Designing a nanobody against phosphocarrier protein HPr

The target is the phosphocarrier protein HPr from Eubacteriales.

Target sequence: MKTATYTVTNALGIHARPAADIARFVGKHKSEVTLTNGAKKANGKSVLMITALGAKKGAEVTVTVSGEDEEEVFTQLDDMFAHGFYEE

Starting nanobody, numbered sequentially along the chain: EVQLVESGGGLVQPGGSLRLSCVGSGRYTVFKTAGWYRQAPGQEPEFLARITFKGTADYADSVKGRFTISRDLAKSTVYLQMDYLKPEDTAVYYCNAETYIDEEPAWGQGTQVTVSS

Predicted complex (target, then binder):
Amino acid sequence: MKTATYTVTNALGIHARPAADIARFVGKHKSEVTLTNGAKKANGKSVLMITALGAKKGAEVTVTVSGEDEEEVFTQLDDMFAHGFYEE
Amino acid sequence: EVQLVESGGGLVQPGGSLRLSCVGSGRYTVFKTAGWYRQAPGQEPEFLARITFKGTADYADSVKGRFTISRDLAKSTVYLQMDYLKPEDTAVYYCNAETYIDEEPAWGQGTQVTVSS
Repeated sequence: MKTATYTVTNALGIHARPAADIARFVGKHKSEVTLTNGAKKANGKSVLMITALGAKKGAEVTVTVSGEDEEEVFTQLDDMFAHGFYEE
Repeated sequence: EVQLVESGGGLVQPGGSLRLSCVGSGRYTVFKTAGWYRQAPGQEPEFLARITFKGTADYADSVKGRFTISRDLAKSTVYLQMDYLKPEDTAVYYCNAETYIDEEPAWGQGTQVTVSS
């Protein structure tokens, strides 16, 4: 199991575009992914649930990855958060 | 989309060594696979080496034992260590990489390697 907490740094936060990128990527892999923003929890394969996190700039989002390909999945998710989903 | 930039090329004497770097930038730069190719003037492109996310490397027979591919996932960088260089290694060296997000491999612009006295 791999887990980390990220501060969302891009201006629009985890809106539909980052949510779709996350879900499309996670859906191609075997690991279970959970994103958490406070009391809100999202399945990493669901664009709707990820968007519903309401994770705006400054939100602290915890990502948990567990499965046989967890290293690969965690590395890509880490890149996405670390670079603010490559958005301003 | 990922953009790739090669560096580390130059002029080197026969028997010398060079280390090429390929840095990914832009969006979602984690490499699923990455590789090196070269092309001399008037020749078809030649595969040299490929590395996967898990670190499995594959080499063309023409360079096996002399060239070593490696990567640094945190830096979105792939390396080609070239040892015992020969005049026949003179070419433009290109990297390519496939990311987990993009559907097609990205290619760099190339870096010139010249092996000459």

All structures and binding effects described here are computed predictions, not measurements.

Round 1. The edit is Y28->S, in the binder's CDR1 loop. The tyrosine hydrogen-bonds to target D21 and rests against D21, M80, F85 and Y86. Applied to this binder, the edit yields about the same predicted binding, so the starting design remains the incumbent, the best so far. S28 still touches target Y86 and hydrogen-bonds to Q76 and D79, which may offset the lost ring. Binder I101 also shifts from target F25 and M80 to Y86.

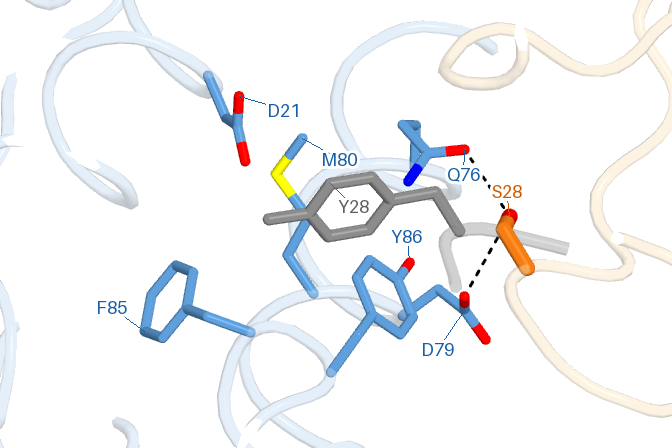
Y28->S, with the old side chain in gray, the new one in orange, and target D21, Q76, D79, M80, F85 and Y86 in blue. Only one of the repeated predictions is pictured each time, with dashes for its possible hydrogen bonds; the text goes by what most predictions agree on, which may be fewer bonds.

Round 2. T29->W + F53->A changes a CDR1 threonine that grazes target D79 and Y86, and a CDR2 ring lying on the target's helical E71, E72 and T75. With this pair, predicted binding goes down sharply. No reliable pose emerges, so lost packing at 53 and crowding at 29 are both only possibilities.

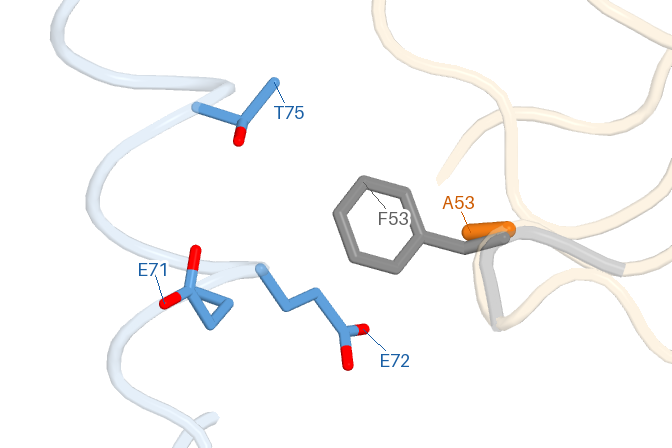
F53->A, overlaid on the incumbent's pose, with target E71, E72 and T75.

Round 3. G26->M + Y28->Q replaces a CDR1 glycine that brushes target Y86, along with the tyrosine spanning target D21, M80, F85 and Y86. Here modelled binding suffers badly, and the binder cannot be placed with confidence. Since serine is tolerated at 28, losing the ring seems an incomplete explanation. Glutamine may fit poorly, or the loop may need glycine's flexibility.

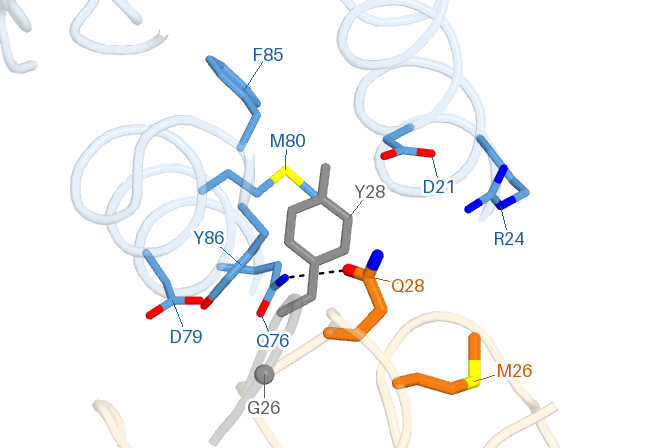
G26->M + Y28->Q near target D21, R24, Q76, D79, M80, F85 and Y86.

Round 4. G26->I + F53->D alters the same glycine beside target Y86 and the ring on target E71, E72 and T75. The predicted outcome is a strongly destabilized complex, with no dependable geometry. Aspartate could be repelled by the two target glutamates, although the branched isoleucine could also strain CDR1.

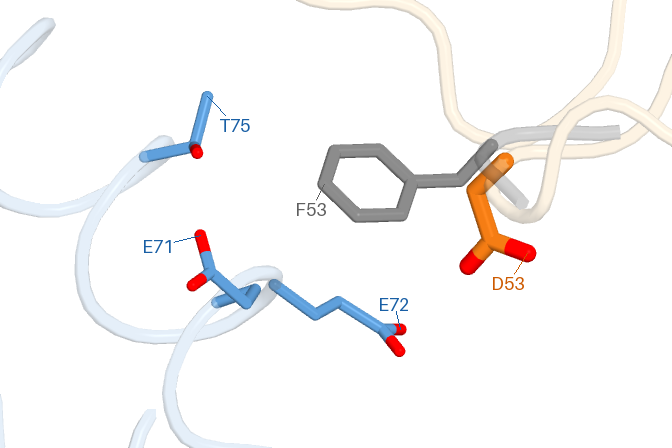
F53->D, overlaid on the incumbent's pose, with target E71, E72 and T75.

Round 5. T29->P + D102->E changes the threonine skimming target D79 and Y86, and a CDR3 aspartate with no lasting target contact. If the binder undergoes these edits, its complex is expected to form more readily, and both pass into the new incumbent. P29 settles against target Y86, while E102 has no steady partner. Proline may hold the loop in a useful shape, but the two contributions cannot be separated.

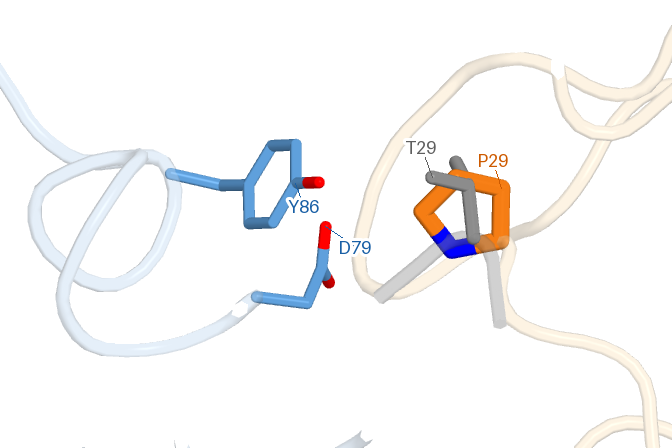
T29->P beside target D79 and Y86.

Round 6. Y28->M + Y100->P replaces two tyrosines. Y28 now hydrogen-bonds to target R17 as well as D21. Y100, in CDR3, contacts target F25, H29, E72 and Q76 and hydrogen-bonds to E72. What happens to predicted binding is that it falls steeply. There is no trustworthy pose, but both hydroxyl groups are gone, and proline may distort CDR3.

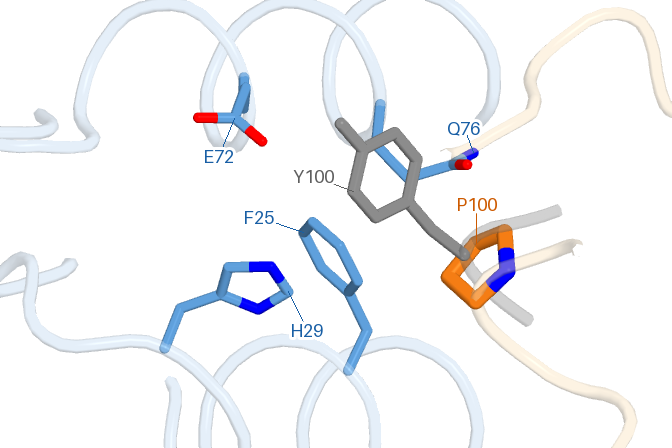
Y100->P, overlaid on the incumbent's pose, with target F25, H29, E72 and Q76.

Round 7. R27->Y swaps a CDR1 arginine that leans on target Y86 and lies near target R17, another positive charge. Applied to the incumbent, it yields a far looser predicted binder. Y27 still meets target Y86 and the like-charge pairing is gone, so the contacts do not explain the loss.

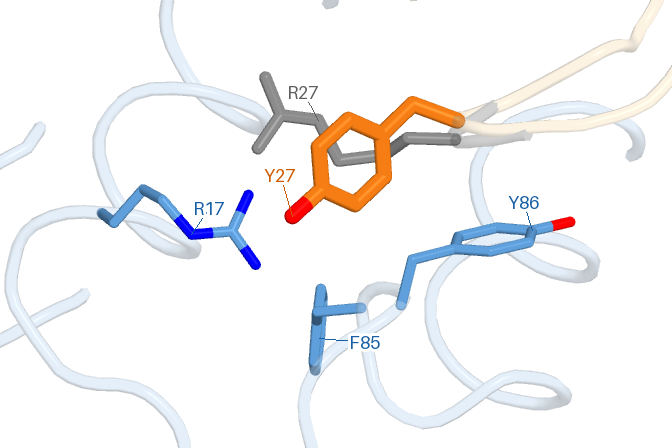
R27->Y with target R17, F85 and Y86.

Round 8. R27->F puts a ring without a hydroxyl in place of that arginine beside target R17 and Y86. With this edit, computed binding goes down a long way, and no convincing pose is found. Two single edits now suggest that arginine's charge or flexibility supplies something these rings cannot.

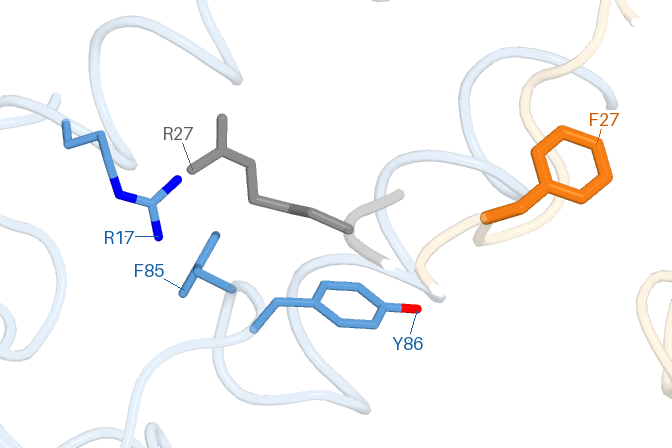
R27->F, overlaid on the incumbent's pose, with target R17, F85 and Y86.

Round 9. T56->S + I101->M changes a CDR2 threonine without steady target contact and a CDR3 isoleucine touching target F25, Q76 and M80. For this pair, predicted binding improves, and the variant becomes the incumbent. M101 lies against target D21, F25 and M80 and forms a backbone hydrogen bond with R24, while S56 stays unengaged. The flexible, unbranched methionine plausibly fits this partly hydrophobic patch better, though neither edit is tested alone.

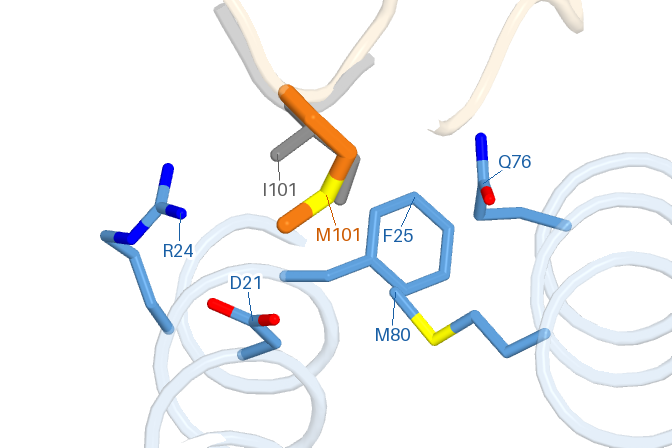
I101->M among target D21, R24, F25, Q76 and M80.

Round 10. K32->D + Y100->R reverses the charge of a CDR1 lysine that has no regular partner and replaces the tyrosine on target F25, H29 and E72. The modelled outcome is a much less stable complex, without a clear pose. Aspartate may be unwelcome near the acidic target helix, and arginine may be a poor neighbour for the nonpolar target F25.

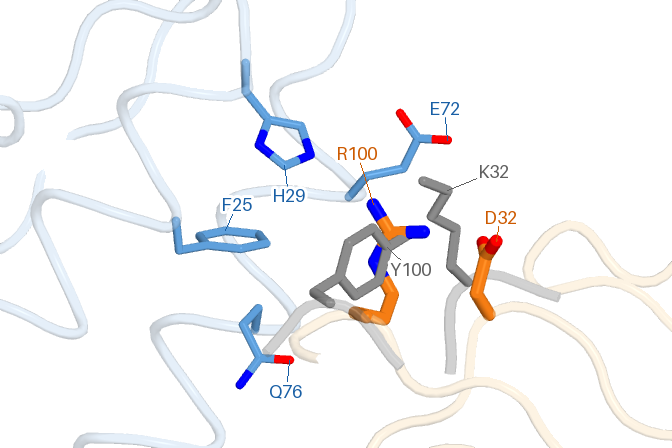
K32->D + Y100->R with target F25, H29, E72 and Q76.

Round 11. V30->M + Y100->W enlarges a CDR1 valine on target D79 and the ring on target F25, H29 and E72. If the binder takes both, its complex is predicted to form less readily. M30 adds target T75 and Q76, W100 adds target Q76, and binder R27 gains salt bridges to target D21 and E87. The hydrogen bond to target E72 is lost. The extra contacts do not account for the decline, which may reflect an awkward fit of the bulkier residues.

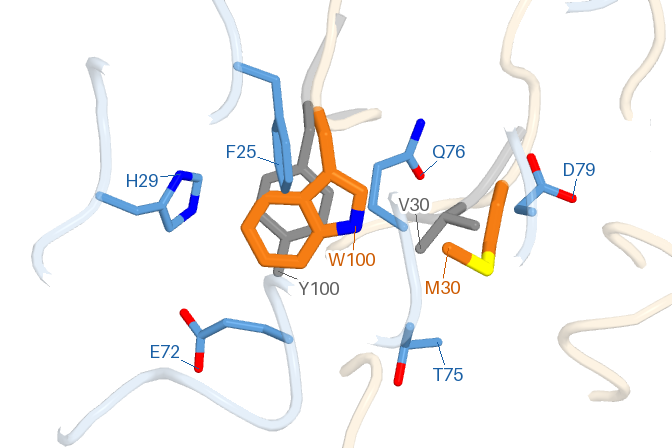
V30->M + Y100->W with target F25, H29, E72, T75, Q76 and D79.

Round 12. P29->H + Y100->I replaces the proline against target Y86 and the tyrosine against target F25, H29 and E72. What happens to computed binding is a large drop. H29 keeps target Y86, I100 contacts target F25, E72, T75 and Q76, and binder K32 gains a salt bridge to E72. However, binder Y28 loses target F85, and binder M101 loses its backbone bond to target R24. Either edit might be unsettling its loop.

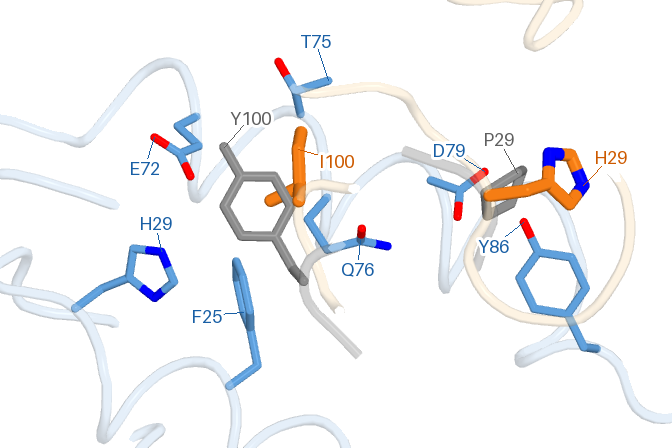
P29->H + Y100->I with target F25, H29, E72, T75, Q76, D79 and Y86.

Round 13. Y28->L + F53->M exchanges two rings for nonaromatic hydrophobic chains, one at target D21, M80, F85 and Y86, the other at target E71, E72 and T75. Applied together, they yield a much weaker predicted binder whose placement is uncertain. Hydrophobicity alone is apparently not enough at one or both sites.

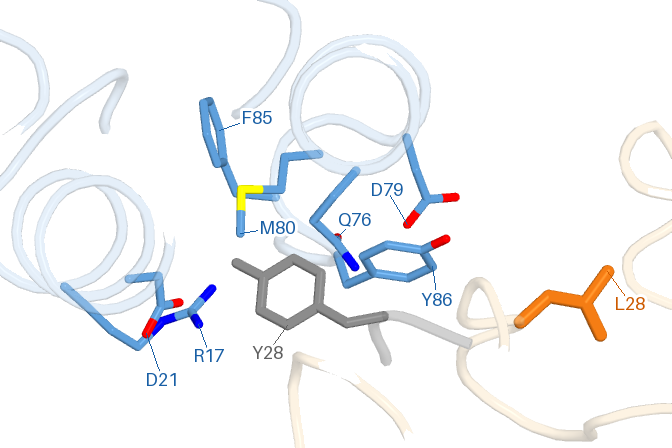
Y28->L, overlaid on the incumbent's pose, with target R17, D21, Q76, D79, M80, F85 and Y86.

Round 14. Y28->L + Y100->R changes the tyrosines that hydrogen-bond to target D21 and E72, respectively. With these edits, modelled binding goes down heavily, again without a reliable pose. Each has already appeared in another unfavorable pair, which casts suspicion on both but isolates neither.

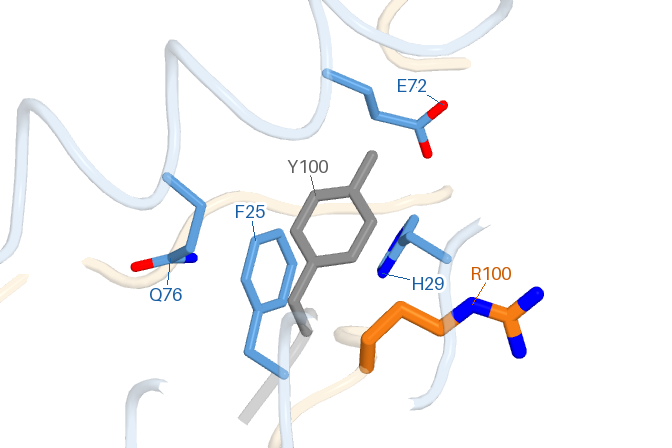
Y100->R, overlaid on the incumbent's pose, with target F25, H29, E72 and Q76.

Round 15. G26->A + Y100->W adds a methyl group where glycine grazes target Y86 and widens the ring on target F25, H29 and E72. In this case predicted binding suffers severely, and the pose is unresolved. The loss exceeds that with W100 in round 11, hinting that even alanine is costly at 26, or that M30 cushions the earlier pair.

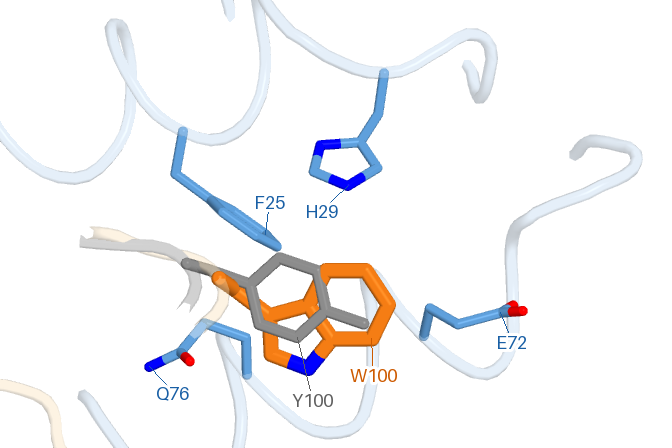
Y100->W with target F25, H29, E72 and Q76.

Round 16. P29->T + M101->F restores threonine where proline meets target Y86 and replaces the methionine engaging target D21, R24, F25 and M80. The computed outcome is a greatly destabilized complex. T29 only brushes target D79 and Y86. F101 covers target D21, F25, Q76 and M80 but lacks the backbone bond to R24. Binder Y28 loses target F85, as in round 12, suggesting that proline helps position its neighbour, though the rigid F101 may share the blame.

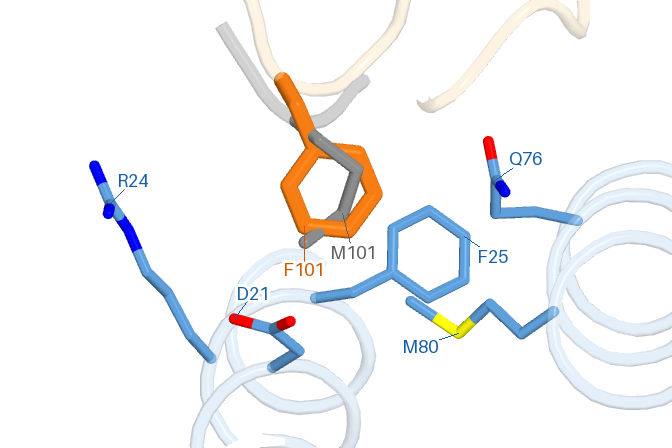
M101->F among target D21, R24, F25, Q76 and M80.

Round 17. Y100->L replaces the tyrosine that sits on target F25, H29 and E72 and hydrogen-bonds to E72. If the binder undergoes this edit, its complex is expected to form more readily, and L100 joins the incumbent. Leucine contacts target F25, E72, T75 and Q76, and binder K32 forms a salt bridge with E72. Binder M101 trades target D21 for Q76, and its backbone bond moves from target R24 to K28. The smaller residue may let CDR3 reseat while opening target E72 to the lysine. Isoleucine touches the same residues in round 12, so its different branching or the accompanying H29 probably explains the contrast.

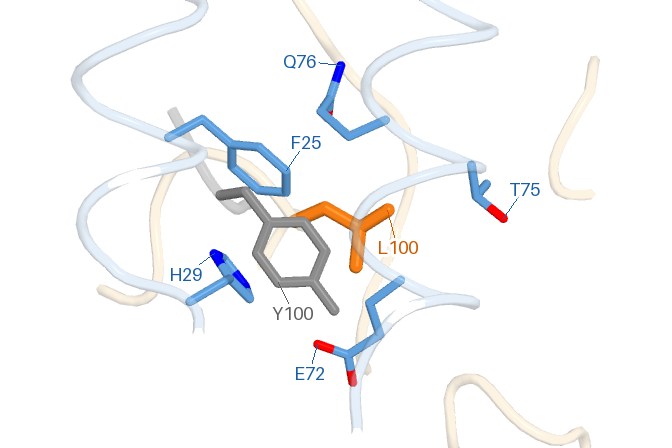
Y100->L with target F25, H29, E72, T75 and Q76.

The best design overall carries T29->P + T56->S + Y100->L + I101->M + D102->E. It is predicted to bind far better than the start, with a confidently modelled interface.

Final sequence: EVQLVESGGGLVQPGGSLRLSCVGSGRYPVFKTAGWYRQAPGQEPEFLARITFKGSADYADSVKGRFTISRDLAKSTVYLQMDYLKPEDTAVYYCNAETLMEEEPAWGQGTQVTVSS

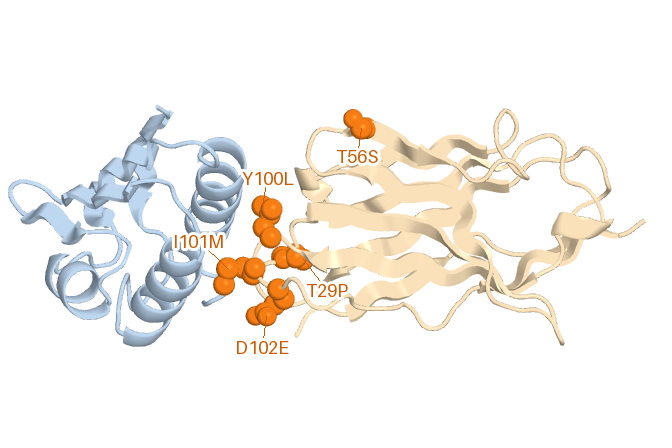
The final complex, with the target in pale blue, the binder in pale orange and the side chains that differ from the start as orange spheres.

Against this target, the predictions favor medium-sized hydrophobic side chains in CDR3: L100 on target F25, E72, T75 and Q76, and M101 on target F25, Q76 and M80. Complementary charges flank them, with binder K32 pairing with target E72 and binder E102 with target R24. Of the retained edits, only L100 is shown to help on its own.

In CDR1, the models favor G26 followed by R27, Y28 and P29 gathered around target Y86, with V30 on target D79. Binder Y28 also hydrogen-bonds to target R17 and D21, although serine, with different partners, does about as well in the starting design. In CDR2, they favor keeping the F53 ring on target E71, E72 and T75.

The clearest thing to avoid is tyrosine or phenylalanine at binder position 27. On the weaker evidence of paired edits, the predictions also discourage replacing binder G26, P29 or F53, and placing tryptophan, arginine or proline at 100.